A nanobody on the helix and loops of a pentapeptide repeat-containing protein

The nanobody covers a mixed surface on a pentapeptide repeat-containing protein from the cyanobacterium Fischerella. The surface combines a helix rich in leucine, a neighboring loop region with both greasy and polar side chains, and a charged tail at the end of the chain. All structures and all binding outcomes in this document are computed predictions, not measured results: they are reasonable guesses from a model, and no experiment has tested them.

Target sequence: MDADLIFANFTGADITKADLRGATLNETIWINALVNKCEFGEGIGLSNQQRQYLLLGGVIFSSSKLD
Starting nanobody, numbered sequentially along the chain shown: QVQLVESGGGLVQAGGSLRLSCAASGNLSNVYAYGWYRQTPGSQRELVATIQNLDKNDAGNTNYVDSVKGRFTISGDNAKNTVYLQMSSLKPEDTAVYYCNLAKVDLVGREPYFYWGQGTQVTVSS

Folding the sequences together gives this model.
Amino acid sequence: MDADLIFANFTGADITKADLRGATLNETIWINALVNKCEFGEGIGLSNQQRQYLLLGGVIFSSSKLD
Amino acid sequence: QVQLVESGGGLVQAGGSLRLSCAASGNLSNVYAYGWYRQTPGSQRELVATIQNLDKNDAGNTNYVDSVKGRFTISGDNAKNTVYLQMSSLKPEDTAVYYCNLAKVDLVGREPYFYWGQGTQVTVSS
């Protein structure tokens, strides 16, 4: 079951090790979010800047390469 | 407003070790995380390792790409605003330009800012 998290605001949230694979993440906010070892899969709806930010925060994507 | 300077690259034989340094200066308020990336000609930059808190090391949330786990260690020295990458058991496929990267939080604009170093070449001969 894939979550619809469009417009979700994770500012300062601690979701360490959460599994968000398949979630829709358009327009999400991640300021100072604790995301270490979260599984995001493809990161559906994230911008390239959001992906880079979340990668540095320890998020696991299907690919570690930058566009 | 932030400057990152990498050093410590060079030529090393397979099985050898190198320690990379990334010294950060400038306005370092609201830093979210540091990372080491690497790039070979004709390819995109690849994440190598990340660290969020320079004075906690393992407790500062470190992460590694699978191909370097057990061989590379990211660490920090908060007093020097410096991030390190200790590379051991080096393989020819680790040959790349290594870049330090830093993300800062923009609390007003909601967008992160990124800063990159100039890169340091690591060449591993067989």

On the target, the helix offers Gln49, Gln50, Gln52 and the run from Tyr53 to Gly57, the loops offer mainly residues between Glu27 and Lys37, and the tail offers Lys65, Leu66 and Asp67. In the starting model, the nanobody's Tyr32 (CDR1) packs on target Asn32, Tyr53 and Gly57, and its side chain hydrogen-bonds to the backbone of target Ala33. In CDR3, Val105, Arg110, Pro112 and Phe114 lie over Ile29, Ile31, Tyr53 and nearby helix residues. The starting nanobody is the first current lead.

Round 1 carries p.Thr50Asp/p.Pro112Thr. It ranks far worse, and the current lead stays. Before the change, Thr50 in CDR2 packs on target Leu56 and Pro112 in CDR3 packs on target Tyr53. The model finds no reliable placement for the variant, so its new contacts are unknown. A likely contributor is the negative charge of Asp50 facing apolar Leu56.

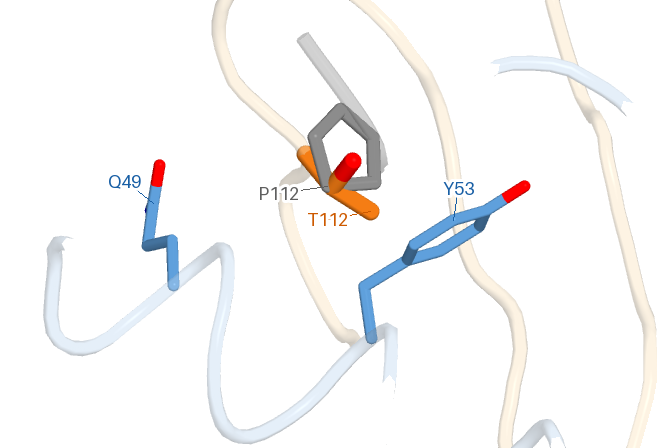
Close-up of p.Pro112Thr, with the old side chain gray, the new one orange, and target Gln49 and Tyr53 blue. These views use one predicted model apiece and draw its polar contacts as dashes; the text follows the consensus of the predictions, so the two can differ.

Round 2 carries p.Arg110Ile/p.Phe114Glu, both in CDR3. Computed binding goes down sharply, and the lead is unchanged. Arg110 packs on target Ile29 and Ile31, while Phe114 packs on Gln49, Gln52, Tyr53 and Leu56. No trustworthy pose emerges for the pair. Replacing an aromatic ring with a charged Glu among these residues probably costs packing, though the share of each mutation is unknown.

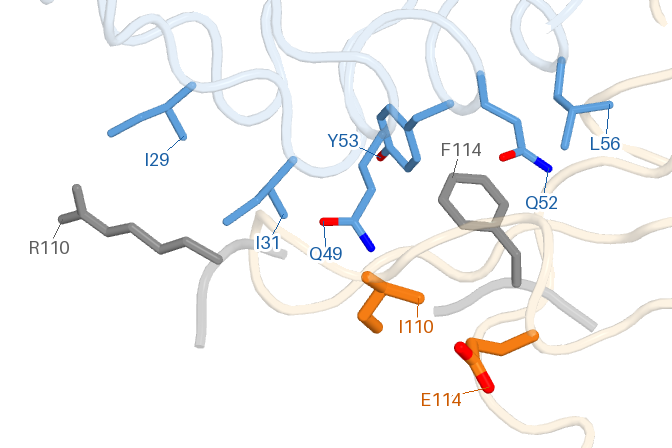
Close-up of p.Arg110Ile/p.Phe114Glu laid onto the earlier pose, with target Ile29, Ile31, Gln49, Gln52, Tyr53 and Leu56.

Round 3 pairs p.Tyr32Leu in CDR1 with p.Glu111Lys in CDR3. The result is a far poorer predicted binder, so the lead is kept. Tyr32 has the packing and hydrogen bond described above; Glu111 only grazes target Gln49. The variant's position cannot be modelled with confidence. Leu32 is still apolar but lacks an aromatic ring, which may matter beside Tyr53.

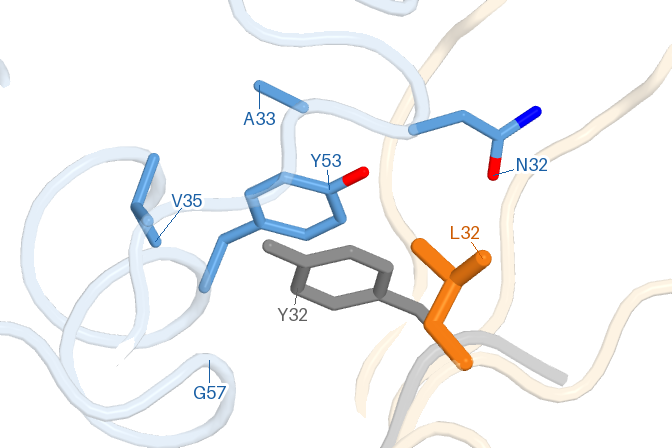
Close-up of p.Tyr32Leu laid onto the earlier pose, with target Asn32, Ala33, Val35, Tyr53 and Gly57.

Round 4 carries p.Thr50Val/p.Val105Ser. The pair is predicted to destabilize the complex strongly, and the lead stays. Thr50 packs on target Leu56, and Val105 in CDR3 packs on Ile31 and Tyr53. Again the predicted pose is too uncertain to read. Ser105 is smaller and more polar than Val, so it probably offers those two residues less apolar surface.

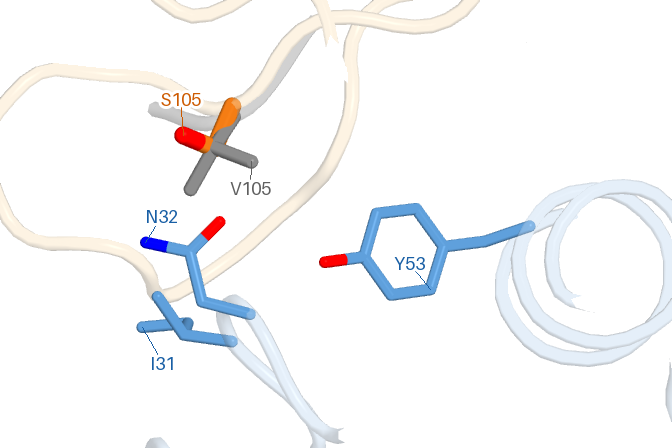
Close-up of p.Val105Ser laid onto the earlier pose, with target Ile31, Asn32 and Tyr53.

Round 5 carries p.Tyr32Leu/p.Pro112Ser. It ranks far worse and is not carried forward. Both original residues pack on target Tyr53, Tyr32 from CDR1 and Pro112 from CDR3. The model gives no dependable view of what replaces them. The mutations together remove a ring and introduce a small polar side chain, a plausible loss of packing around Tyr53.

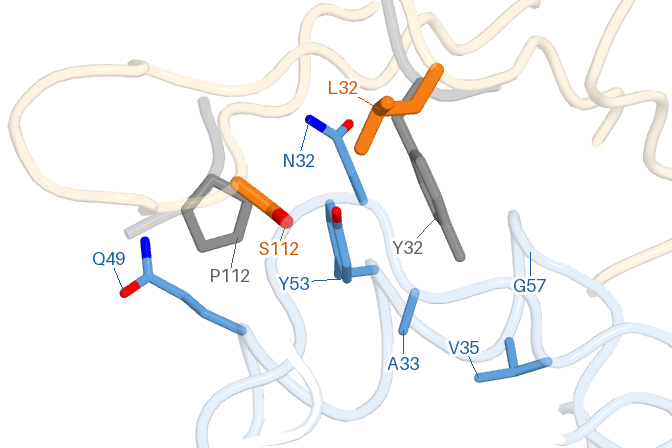
Close-up of p.Tyr32Leu/p.Pro112Ser laid onto the earlier pose, with target Asn32, Ala33, Val35, Gln49, Tyr53 and Gly57.

Round 6 carries p.Ala33Gly/p.Val105Pro. Computed binding goes up, and this variant becomes the current lead. Ala33 in CDR1 packs on target Leu56, whereas Gly33 makes only slight contact there. Pro105 keeps Val105's packing on Ile31 and Tyr53. Elsewhere, contacts from nanobody Tyr37, Gln44 and Arg45 to Leu56 and Leu66 disappear. The contacts therefore do not explain the gain; proline's stiffer backbone may help CDR3, but the pair does not show which mutation matters.

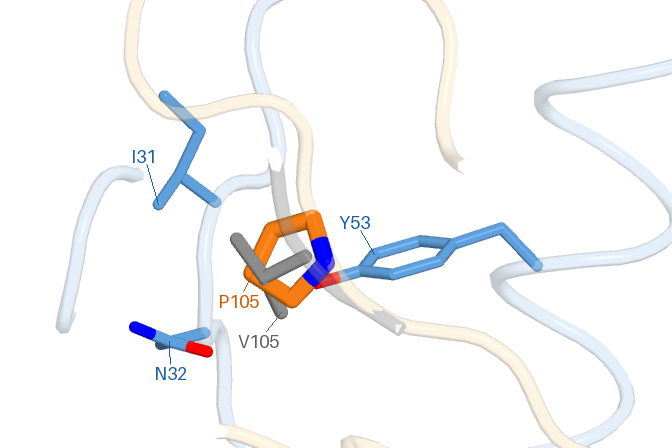
Close-up of p.Val105Pro, with target Ile31, Asn32 and Tyr53.

Round 7 carries p.Tyr32Phe/p.Pro112Phe. It is a far better predicted binder and takes over as the current lead. Phe32 gives up the hydrogen bond to the backbone of target Ala33 but packs on Ala33, Val35, Tyr53, Leu54 and Gly57. Phe112 keeps Pro112's packing on Gln49 and Tyr53 and adds Gln50. Nanobody Glu46 also gains a salt bridge with target Lys65. More apolar aromatic surface is a reasonable explanation, although the two mutations are not separated.

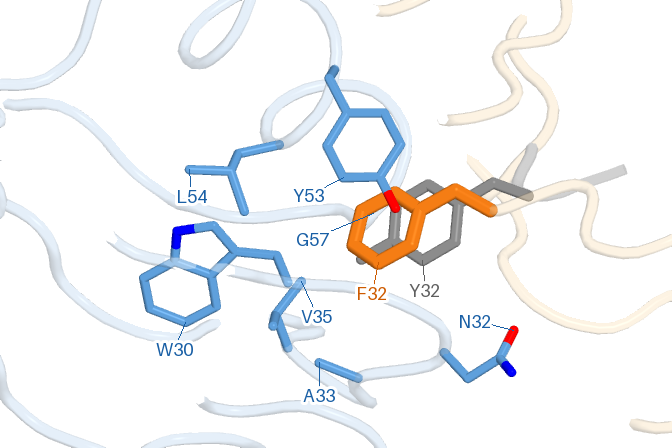
Close-up of p.Tyr32Phe, with target Trp30, Asn32, Ala33, Val35, Tyr53, Leu54 and Gly57.

Round 8 carries p.Phe32Ala/p.Leu102Tyr. It ranks far worse, and the lead stays. Ala32 retains only the packing on target Tyr53, losing Ala33, Val35, Leu54 and Gly57. Residue 102 in CDR3 merely brushes Leu56 both before and after. The small alanine probably leaves much of Phe32's site unfilled.

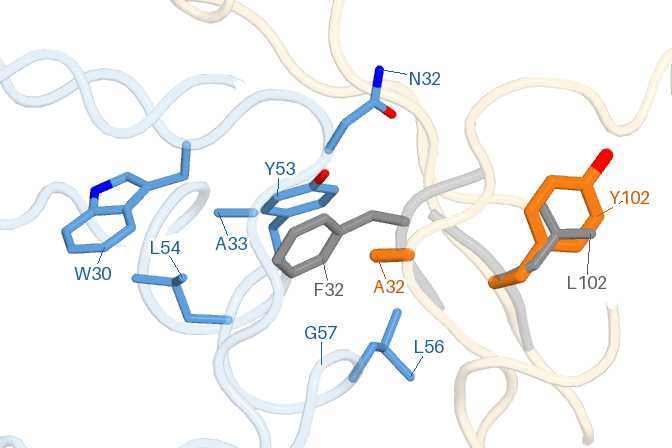
Close-up of p.Phe32Ala/p.Leu102Tyr, with target Trp30, Asn32, Ala33, Tyr53, Leu54, Leu56 and Gly57.

Round 9 carries p.Phe32Tyr/p.Leu107Trp. The complex is predicted to be strongly destabilized, and the lead is retained. Tyr32 regains its hydrogen bond to the backbone of target Ala33 but no longer packs on Val35 or Leu54. Residue 107 in CDR3 has only marginal contact with Ile31 in either form. The added polar hydroxyl may suit the apolar part of this site less well, but the Trp107 mutation clouds the comparison.

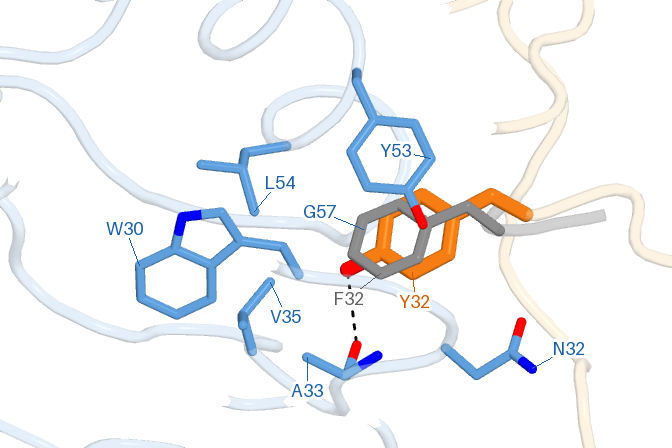
Close-up of p.Phe32Tyr, with target Trp30, Asn32, Ala33, Val35, Tyr53, Leu54 and Gly57.

Round 10 carries p.Val108Thr/p.Gly109Trp in CDR3. Computed binding drops sharply, so the lead does not change. Val108's light contact with target Ile29 and Ile31 is lost. Trp109, by contrast, packs on Ile29, Trp30, Ile31 and Tyr53 and hydrogen-bonds to the backbone of Thr28. New local contacts thus accompany a worse result; the large side chain may disturb the rest of the interface, where nanobody Glu46 loses its salt bridge with Lys65.

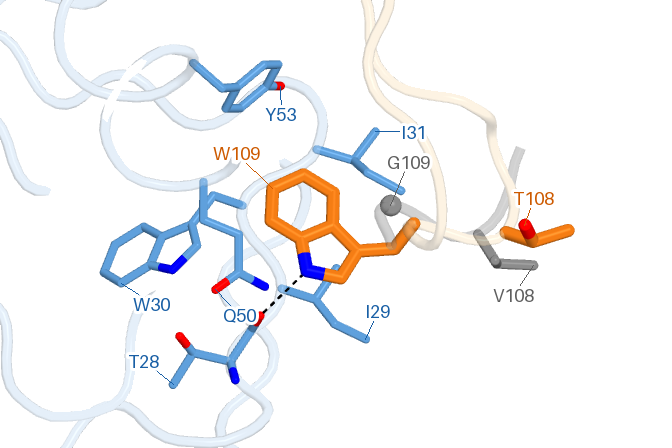
Close-up of p.Val108Thr/p.Gly109Trp, with target Thr28, Ile29, Trp30, Ile31, Gln50 and Tyr53.

Round 11 carries p.Tyr34Val/p.Phe114Asn. This is a far poorer predicted binder, and the lead holds. Residue 34 in CDR1 scarcely meets target Leu56 before or after. Phe114 packs on Gln52 and Tyr53, while Asn114 keeps only Tyr53. A polar, nonaromatic side chain is probably a weak substitute for Phe here.

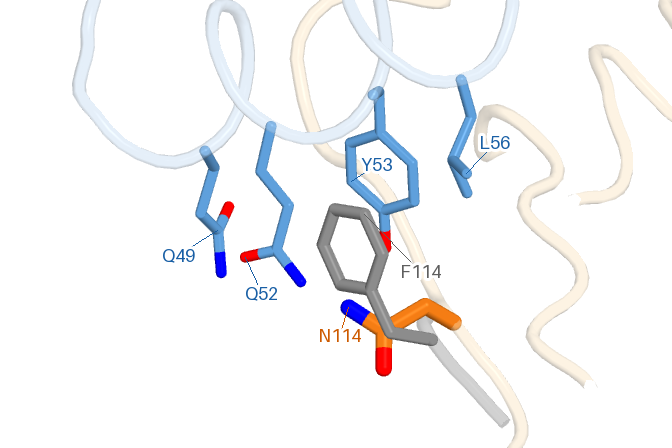
Close-up of p.Phe114Asn, with target Gln49, Gln52, Tyr53 and Leu56.

Round 12 carries p.Gly33Val/p.Phe114Leu. It ranks far worse, leaving the lead in place. Gly33 has slight contact with target Leu56, and Phe114 packs on Gln52 and Tyr53. The variant has no pose firm enough to interpret. Leu114 remains apolar, so the missing aromatic ring is one possible cause; added bulk at position 33 is another.

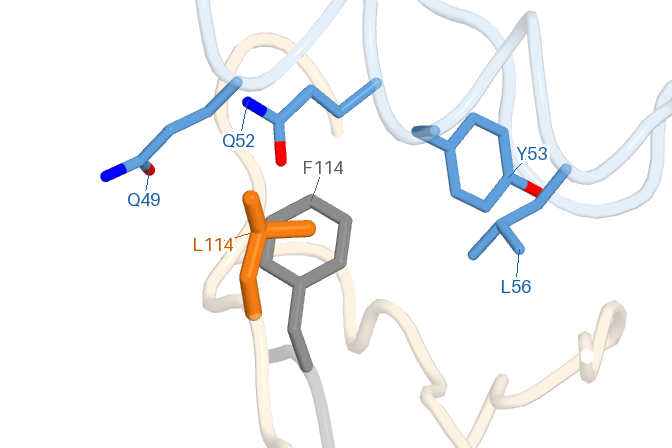
Close-up of p.Phe114Leu, with target Gln49, Gln52, Tyr53 and Leu56.

Round 13 carries p.Tyr34Asn/p.Phe112Gln. It ranks worse, and the lead is kept. Residue 34 again has little contact with target Leu56. Gln112 still packs on Gln50 and Tyr53 but loses Gln49, and nanobody Lys69 no longer packs on Asp67. Exchanging an aromatic side chain for a polar one probably weakens the packing in CDR3.

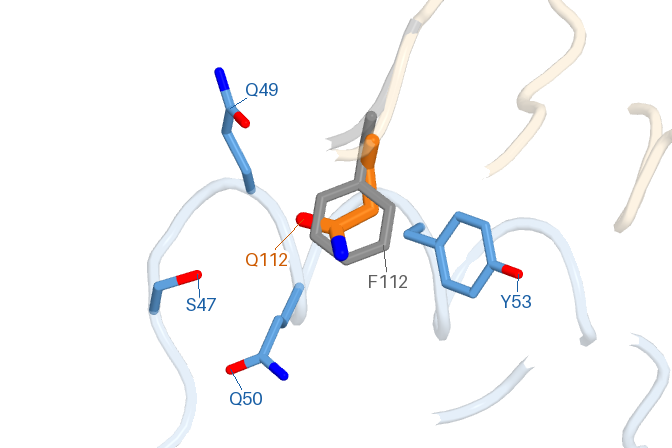
Close-up of p.Phe112Gln, with target Ser47, Gln49, Gln50 and Tyr53.

Round 14 carries p.Thr50Tyr/p.Phe112Tyr. Computed binding falls steeply, and the lead remains. Thr50 packs on target Leu56, and Phe112 packs on Gln49, Gln50 and Tyr53. No confident arrangement is available for the variant. Tyr112 is still aromatic, so the loss of a ring cannot be the reason; the much larger side chain at position 50 may crowd the interface.

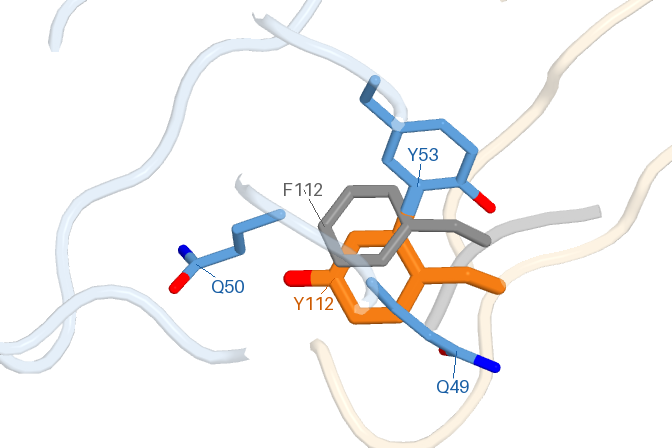
Close-up of p.Phe112Tyr, with target Gln49, Gln50 and Tyr53.

Round 15 carries p.Phe32Ile/p.Phe114Ser. The pair is predicted to destabilize the complex strongly and is set aside. Ile32 packs on target Tyr53, Leu56 and Gly57 but loses Ala33, Val35 and Leu54. Ser114 just touches Gln52 and no longer packs on Tyr53. New hydrogen bonds from nanobody Asn63 to Asn36 and Lys37 do not offset this in the prediction, perhaps because two aromatic rings are gone.

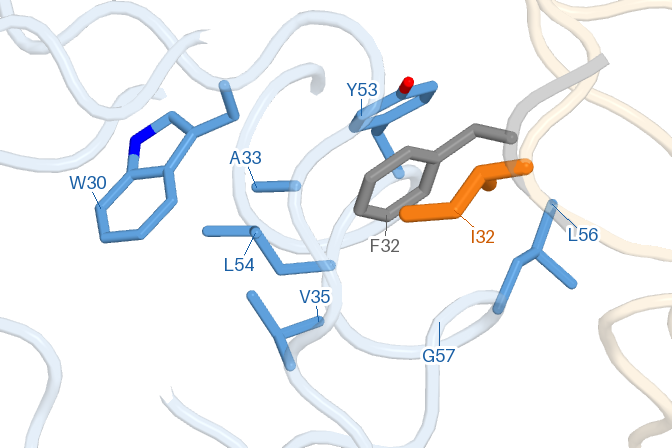
Close-up of p.Phe32Ile, with target Trp30, Ala33, Val35, Tyr53, Leu54, Leu56 and Gly57.

Round 16 carries p.Phe32Leu/p.Gly33Lys in CDR1. It is a far poorer predicted binder, and the lead is unchanged. Phe32 has its broad packing on target loop and helix, while Gly33 lies lightly against Leu56. The variant's pose is unresolved. Loss of the ring, together with a long charged side chain near an apolar leucine, is a plausible cause.

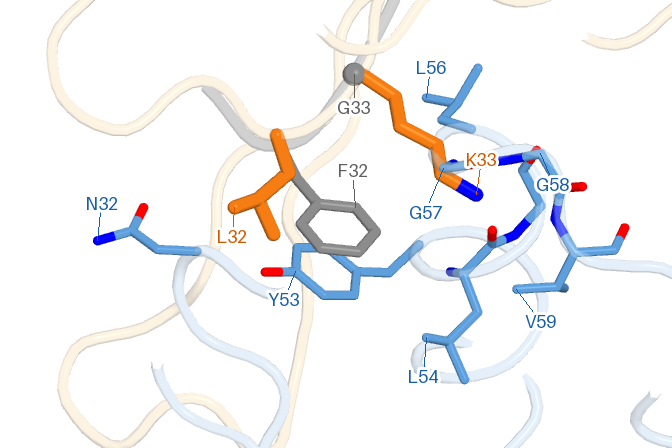
Close-up of p.Phe32Leu/p.Gly33Lys laid onto the earlier pose, with target Asn32, Tyr53, Leu54, Leu55, Leu56, Gly57, Gly58 and Val59.

Round 17 carries p.Gly33Ser/p.Asp106Trp. It ranks far worse, and the lead stays. Ser33 gains packing on target Leu56 and a hydrogen bond to its backbone. Asp106 in CDR3 gives up a faint contact with Ile31 when it becomes Trp, and nearby Pro105 stops packing on Tyr53. The bulky Trp106 may disturb that loop, but the contacts do not settle the matter.

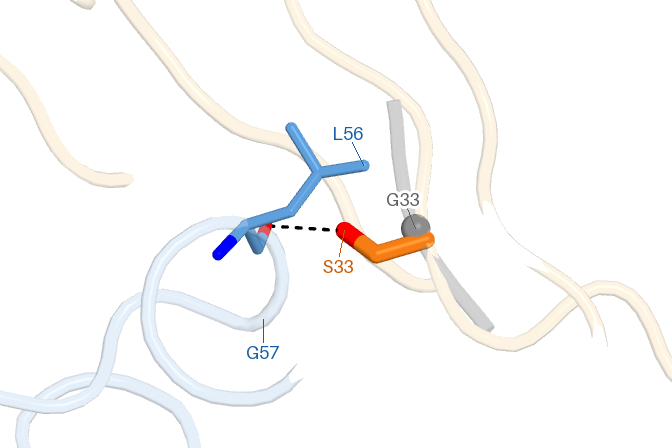
Close-up of p.Gly33Ser, with target Leu56 and Gly57.

The overall best is the lead from round 7, which ranks far better than the starting nanobody in the predictions. It carries p.Tyr32Phe/p.Ala33Gly/p.Val105Pro/p.Pro112Phe.

Best nanobody: QVQLVESGGGLVQAGGSLRLSCAASGNLSNVFGYGWYRQTPGSQRELVATIQNLDKNDAGNTNYVDSVKGRFTISGDNAKNTVYLQMSSLKPEDTAVYYCNLAKPDLVGREFYFYWGQGTQVTVSS

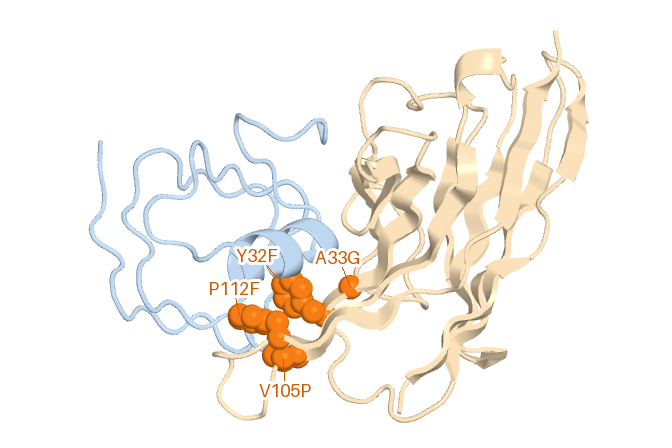
The whole final complex, with the target pale blue, the nanobody pale orange, and the side chains that differ from the start shown as orange spheres.

What this target wants, according to the predictions, is first an aromatic, apolar side chain at nanobody position 32. Phe is favored there, packing on Ala33, Val35, Tyr53, Leu54 and Gly57; the variants with Ala, Ile, Leu or a return to Tyr all fare far worse. Position 114 also favors Phe, against Gln52 and Tyr53, since variants with Glu, Asn, Leu or Ser all do far worse. At 112, Phe appears in the best design, while variants with Gln or Tyr fall behind it. Because every round changes two residues, these preferences are supported only as patterns, not as isolated effects.

The predictions also favor Pro at 105, over Ile31 and Tyr53, and a small residue at 33 beside Leu56: Gly is in the best design, and variants with Ser, Val or Lys rank far worse. Thr50 is best left alone, as variants with Asp, Val or Tyr all lose ground. Around this core, charged and polar partners suit the edges: nanobody Arg110 with target Glu27, Glu46 with Lys65, Lys69 with Asp67, and the Gln52 side chain with the backbone of Ala33 and Val35. The changes to avoid are charge or lost aromatic surface near Tyr53, and bulky additions to CDR3 such as Trp109, whose new contacts come with a far worse prediction.